# Reshaping a minibinder against a GatB/YqeY domain

We started with a helical minibinder of 64 residues, set against a bacterial GatB/YqeY domain-containing protein. Every structure and every outcome here was a computational prediction, and nothing was measured in an assay.

The target sequence: MSELFARIKDDVKTAMKARDTERLSTLRMLQSTIKNQEIELKRPLTDDEITDVLATEIKKRRQSAEVYESGGRPELAEKEIQEIGFLQEYLPAQLSDEEAGAIVADAIAEVGAESRKDMGKVMGVVIPKLKGVYDTSKVKDLVLAKLG

The starting binder: MSEAELVRLMIEAVRSGNPEKFRAALRLLEELLGDDEAVDRILREIFRRYPRDYYYYYYYYYYR

Computed backbone of the complex, before any changes:
């Protein structure tokens, strides 16, 4: 069993004792998802594979939150954001928007980007630098904000 | 959001395998229509096109 999975299992027990029902529900879902993949593969997941599961489950919840926000119901997105927060506790340190923005600014300078026409050049430099440590679905908007 | 936009998001969610997005769009559709029979007709029409996905998305909606 990976160290990360062992930590997740211990945190389920802690959430149960603390009666932290929202954390418990999120972690039980995560535990089930990992177990189902281990059954299919017939081996334990590595920490890297569990990190991929976490990233996927976070992305699903970001998309749900976006639907609620677009529908004028940001209070309904709050539950999704709370669950993302619980899952993010198991990820390596993620870049802040400011840190990602600095990387985007450096990429714009590196390629000499002047306008939206240069988007492809900027994305080609930025995406490899942000993959795994930032929500790359947000990168296009960061680049547009700095080029515009 | 319009009924058509919410239905489109529900279909996109089925096609991309994202039940969380489906549930969010469905909840907004229920609130928009306020009519369980209208929502049920829409769900039946969506899952007529995607019959293998109905059981999975139904359980996500009611048990998550």
């Amino acid at each position: 069993m990976s160290e990360l999975f062992a930590r997740i299992k211990d945190d389920v027990k802690t959430a149960m004792k603390a009666r932290d029902t929202e954390r418990l529900s999120t972690l039980r879902m995560l535990q089930s998802t990992i177990k189902n993949q281990e059954i299919e593969l017939k081996r334990p997941l590595t920490d890297d594979e569990i990190t991929d599961v976490l990233a996927t489950e976070i992305k699903k919840r970001r998309q749900s939150a976006e639907v609620y926000e677009s529908g004028g119901r940001p209070e309904l997105a709050e539950k999704e954001i709370q669950e993302i927060g619980f899952l993010q506790e198991y990820l390596p340190a993620q870049l802040s928007d400011e840190e990602a923005g600095a990387i985007v600014a450096d990429a714009i300078a590196e390629v000499g980007a002047e306008s939206r026409k240069d988007m492809g050049k900027v994305m080609g430099v930025v995406i490899p630098k942000l993959k795994g440590v930032y929500d790359t679905s947000k990168v296009k908007d960061l680049v547009l904000a700095k080029l515009g | 959001m319009s009924e058509a936009e919410l239905v489109r998001l529900m279909i996109e969610a089925v096609r991309s395998g994202n039940p969380e997005k489906f549930r969010a769009a469905l909840r907004l559709l229920e609130e928009l229509l306020g009519d369980d029979e209208a929502v049920d007709r829409i769900l039946r029409e969506i899952f007529r096109r995607y019959p293998r996905d109905y059981y999975y998305y139904y359980y996500y909606y009611y048990y998550r």

The binder lay on the target mainly by its second helix. In the middle, its Ala24 and Leu28 rested on the target's Val67 and Tyr68, with its Leu9 and Lys21 also against Val67. Around them, binder Glu20, Arg23, Glu31 and Arg64 formed salt bridges to target Arg61, Glu80, Arg73 and Glu83, respectively. Each variant was made from the best design so far, which I'll call the baseline.

## 1. Position 16

With arginine in place of Ser16, predicted binding was weaker than for the baseline. This serine, in the binder's first helix, had no lasting contact with the target, and the variant could not be placed with confidence. The contacts offered no explanation.

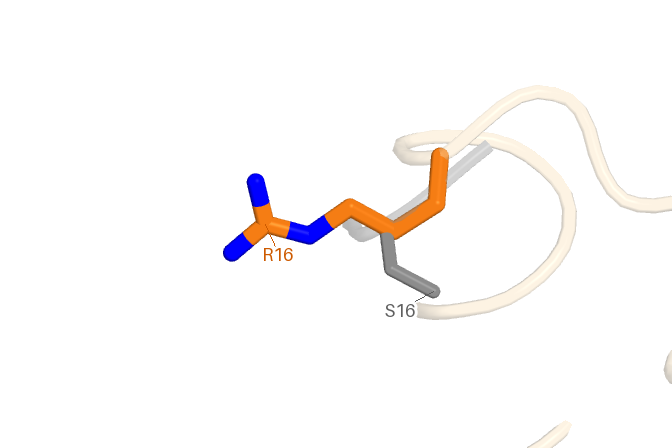
Arginine in place of Ser16, with the old side chain gray and the new one orange; target residues, blue in these close-ups, are too distant to appear. Here and below, any dashes link polar atoms that lie close in one sampled model; the text counts only contacts that most of the models share.

## 2. Position 64

The binder bearing isoleucine in place of Arg64 was predicted to underperform the baseline. This terminal arginine had paired with the target's Glu83, despite lying near the target's positive Arg61. Isoleucine cannot form a salt bridge, which may have mattered here, though the variant gave no reliable pose to inspect.

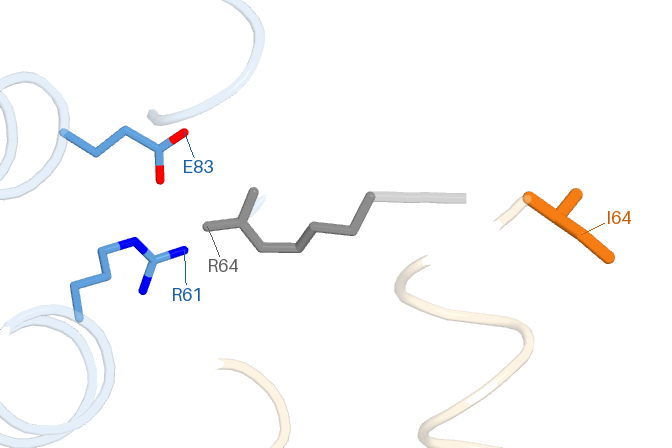
Isoleucine in place of Arg64, laid onto the baseline pose near target Arg61 and Glu83.

## 3. Positions 1, 21, 24 and 64

Next came valine in place of Met1, arginine in place of Lys21, glycine in place of Ala24 and isoleucine in place of Arg64. The computed verdict was a severely impaired binder, with no dependable pose.

All had been contact positions, including Met1 against the target's Ser70 and Gly71. Glycine removed the methyl group that had nestled against target Ser64, Val67 and Tyr68, and it tends to loosen helices. That was a plausible contributor, but the isoleucine had already hurt on its own.

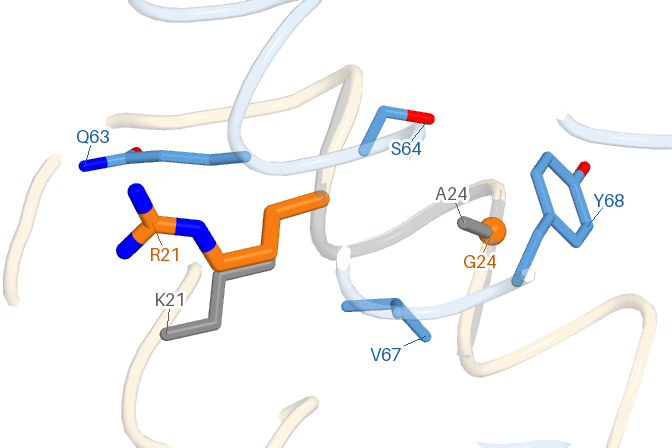
Glycine in place of Ala24 and arginine in place of Lys21, laid onto the baseline pose by target Gln63, Ser64, Val67 and Tyr68.

## 4. Position 27

With methionine in place of Arg27, modelled binding was about the same. The arginine, on the second helix, had leaned on the target's Leu76, whereas methionine leaned on Tyr68. Meanwhile, binder Glu20 settled against target Arg61, and binder Arg23 hydrogen-bonded to Tyr68. The charge at 27 seemed dispensable, and we kept the baseline.

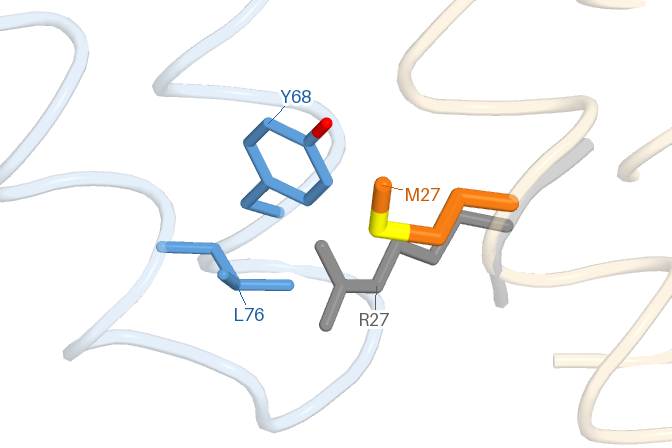
Methionine in place of Arg27, with target Tyr68 and Leu76.

## 5. Position 28

The variant with threonine in place of Leu28 fell far below the baseline in the predictions, and its placement was uncertain. Leucine had covered the target's Val67, Tyr68 and Arg73. Threonine is shorter, more polar and less comfortable in a helix, so it probably could not fill that largely hydrophobic patch.

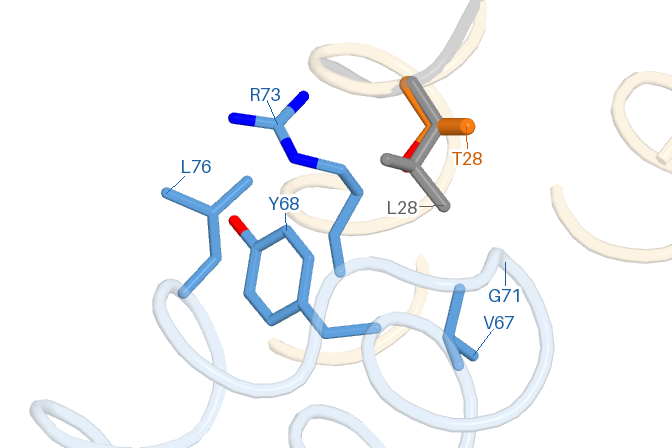
Threonine in place of Leu28, laid onto the baseline pose among target Val67, Tyr68, Gly71, Arg73 and Leu76.

## 6. Position 23

For lysine in place of Arg23, the prediction was an impaired binder. The arginine had reached from the second helix to the target's Glu80. Lysine keeps the charge but is shorter, so it may have served that salt bridge less well in this design. No trustworthy pose emerged to confirm it.

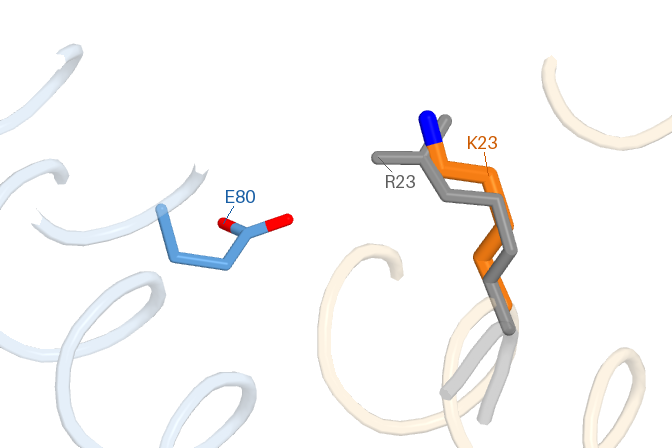
Lysine in place of Arg23, with target Glu80.

## 7. Position 21

With methionine in place of Lys21, predicted binding was stronger, and this variant became the baseline. Lysine had lain against the target's Val67, while methionine only brushed Lys60, Ser64 and Val67. Binder Glu20 again settled against target Arg61.

So the contacts hardly explained the gain. My inference is that an uncharged side chain was easier to accommodate beside a hydrophobic valine and near the target's positive Lys60.

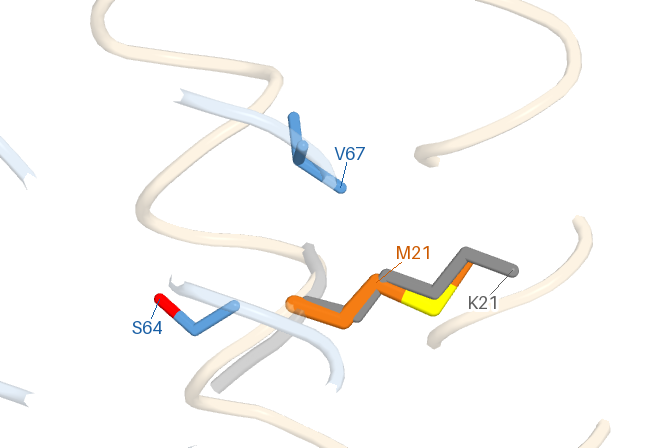
Methionine in place of Lys21, with target Ser64 and Val67.

## 8. Position 9

The binder carrying methionine in place of Leu9 was computed to underperform the baseline. Both side chains reached from the first helix to the target's Val67, so no lost contact accounted for it. Perhaps branched leucine fitted more snugly than flexible methionine.

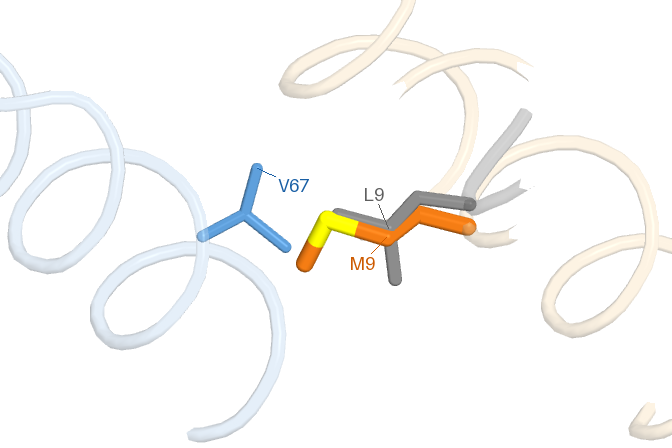
Methionine in place of Leu9, with target Val67.

## 9. Positions 20, 21, 25 and 28

This variant had histidine in place of Glu20, glycine in place of Met21, valine in place of Ala25 and lysine in place of Leu28. The predicted verdict was a badly impaired binder, without a credible pose.

Glu20 had paired with the target's Arg61, while Met21 and Ala25 had only grazed the target. Lysine put a charge where leucine had covered target Val67 and Tyr68, and glycine and valine both make poor helix formers. Any of these could have contributed.

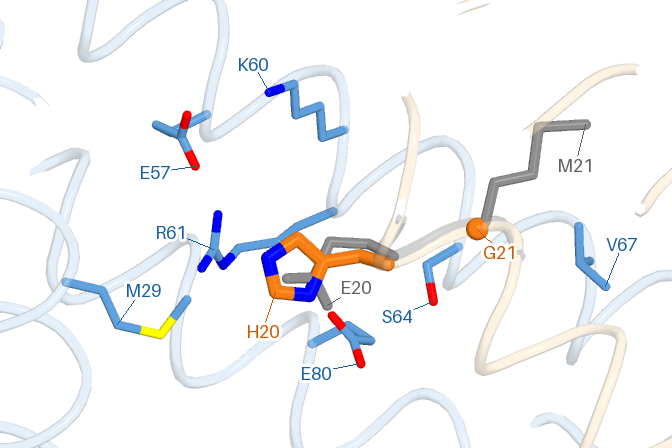
Histidine in place of Glu20 and glycine in place of Met21, laid onto the baseline pose near target Lys60, Arg61, Ser64, Val67 and Glu80.

## 10. Position 20

With arginine in place of Glu20, binding was predicted to be stronger than for the baseline, and we carried the replacement forward.

Look at the charges. Glutamate had paired with the target's Arg61 but sat near its negative Glu80. Arginine reversed that bargain, accepting Arg61 as a like-charged neighbour while forming salt bridges to Glu80 and Glu83. The backbone hydrogen bond to target Ser64 survived, and the binder's Arg64 let go of Glu83. Apparently the acidic patch was the more rewarding partner for position 20.

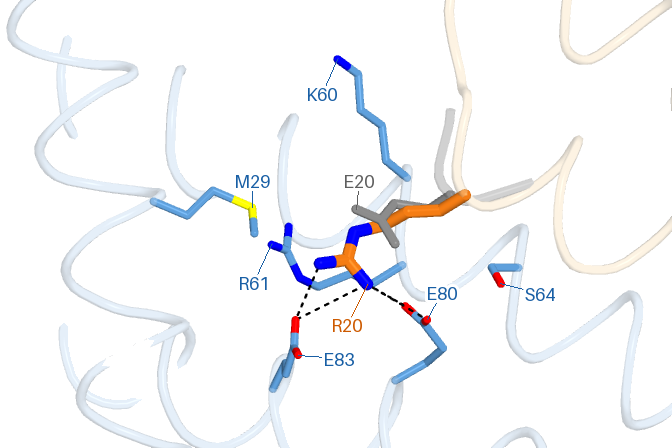
Arginine in place of Glu20, with target Lys60, Arg61, Ser64, Glu80 and Glu83.

## 11. Position 60

The binder with phenylalanine in place of Tyr60 performed like the baseline in the modelling. Neither ring, on the binder's fourth helix, made steady contact with the target, so removing the hydroxyl presumably changed little. Tyrosine stayed.

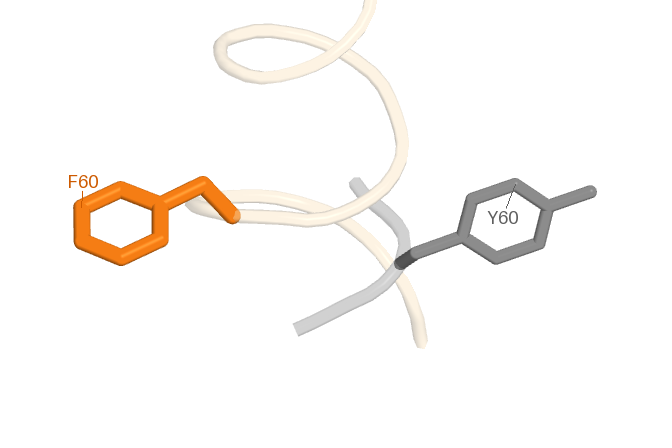
Phenylalanine in place of Tyr60, with the old binder laid onto the new pose and no target residue close enough to draw.

## 12. Position 27

For valine in place of Arg27, the computed verdict was an equivalent binder. In this baseline, arginine touched the target's Tyr68 and Leu76 but lay near its positive Arg73. Valine kept only Tyr68, so lost packing and relieved repulsion may have cancelled out. We retained arginine.

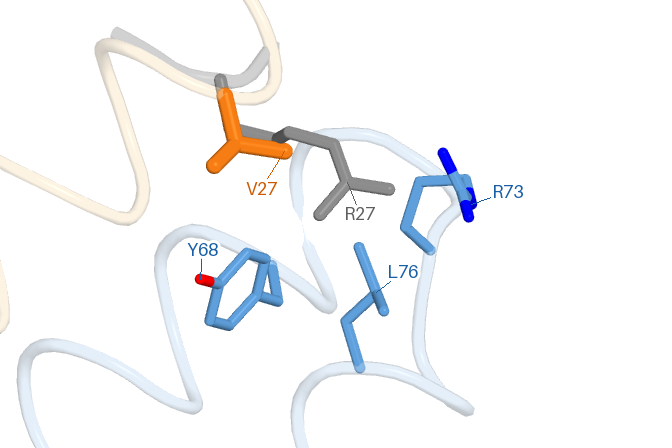
Valine in place of Arg27, with target Tyr68, Arg73 and Leu76.

## 13. Positions 20, 21, 24 and 31

With serine in place of Arg20, isoleucine in place of Met21, leucine in place of Ala24 and aspartate in place of Glu31, predicted binding was far weaker. No convincing pose was found.

Serine could not reproduce arginine's salt bridges to the target's Glu80 and Glu83, and leucine may have been too bulky for alanine's seat against target Val67 and Tyr68. The other replacements altered a glancing contact at 21 and shortened the partner of target Arg73. Their separate effects could not be untangled.

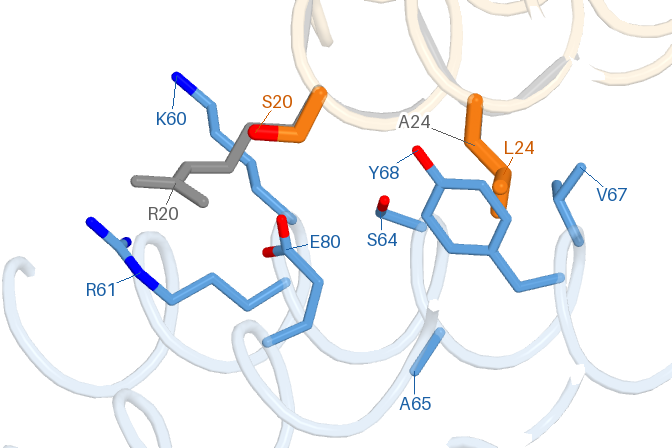
Serine in place of Arg20 and leucine in place of Ala24, laid onto the baseline pose near target Arg61, Ser64, Val67, Tyr68 and Glu80.

## 14. Positions 16, 23, 31 and 64

Here the binder bore arginine in place of Ser16, lysine in place of Arg23, aspartate in place of Glu31 and histidine in place of Arg64. It was predicted to outperform the baseline, and all these replacements went forward.

Arg16 reached the target's Gln63 and His64 met its Met29, where the outgoing residues had no steady contact. Asp31 preserved the salt bridge to target Arg73, and Lys23, like the arginine before it, just skimmed target Tyr68.

Remember that Arg16 and Lys23 had each hurt the starting design. By now, though, Arg20 engaged the target's glutamates, which may have freed positions 23 and 64 to change. No single replacement could be given the credit.

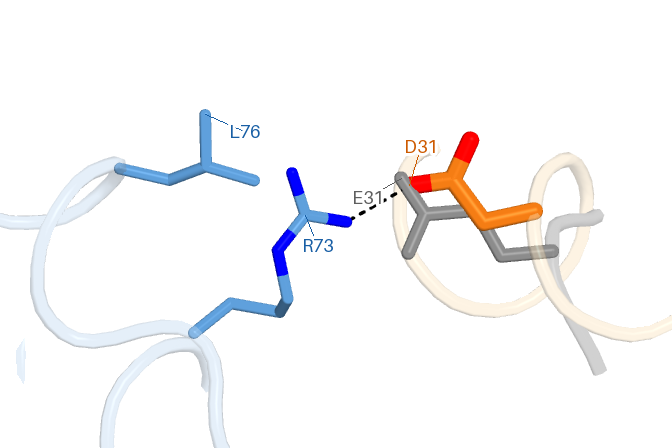
Aspartate in place of Glu31, with target Arg73 and Leu76.

## 15. Position 27

Valine in place of Arg27, on this new baseline, again gave a predicted equivalent and was not kept. It held on to the target's Tyr68, gave up Leu76 and removed the charge near Arg73. Binder Leu28 traded its contact with Tyr68 for one with target Gly71, at no evident cost.

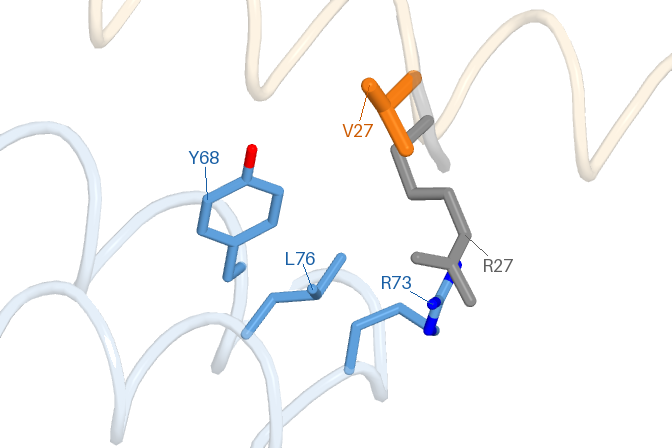
Valine in place of Arg27, beside target Tyr68, Arg73 and Leu76.

## 16. Position 35

With serine in place of Asp35, expected binding was about the same, and the baseline stood. This loop position had no persistent contact with the target either way, which probably explains why its charge mattered so little.

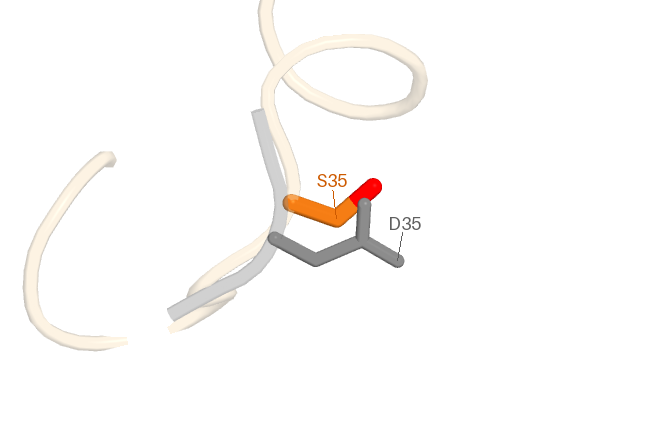
Serine in place of Asp35, with no target residue near enough to show.

## 17. Position 56

The binder bearing glutamate in place of Tyr56 was predicted to match the baseline, so tyrosine remained. The chemical change was large, but neither side chain on this part of the fourth helix engaged the target steadily.

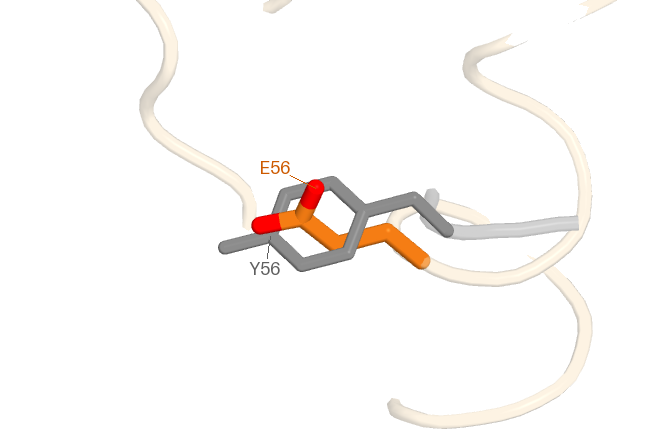
Glutamate in place of Tyr56, with no target residue within drawing range.

## The design as a whole

The best design was variant 14, with Arg16, Arg20, Met21, Lys23, Asp31 and His64. Its predicted binding was far better than at the start, and its interface was modelled with confidence.

Its sequence: MSEAELVRLMIEAVRRGNPRMFKAALRLLEDLLGDDEAVDRILREIFRRYPRDYYYYYYYYYYH

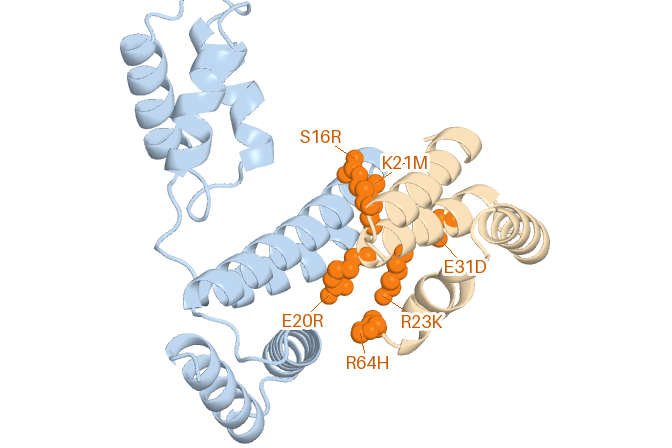
The whole final complex, with the target pale blue, the binder pale orange and side chains that differ from the start as orange spheres.

## What this target wants

The predictions favored a nonpolar centre over the target's Val67 and Tyr68: leucine at binder positions 9 and 28, methionine over lysine at 21, and probably a small alanine at 24, although that position never changed alone.

Around the centre, they favored arginine at binder position 20, facing the target's Glu80 and Glu83. An acidic residue at 31 paired with target Arg73, and either length could reach. In the best model, binder Met1 rested on target Ser70 and Gly71, Arg16 and Asn18 met target Gln63, and Tyr60 and His64 lay on target Met29. Binder positions 27, 35, 56 and 60 tolerated the replacements tried, while the outcomes at 16, 23 and 64 appeared to depend on the rest of the design.

The predictions argued against a short polar residue at 28 and, less directly, against a charge there, glycine in the contact helix or bulk at 24. They also cautioned against weakening a salt bridge to the target's glutamates unless another side chain was there to take it over.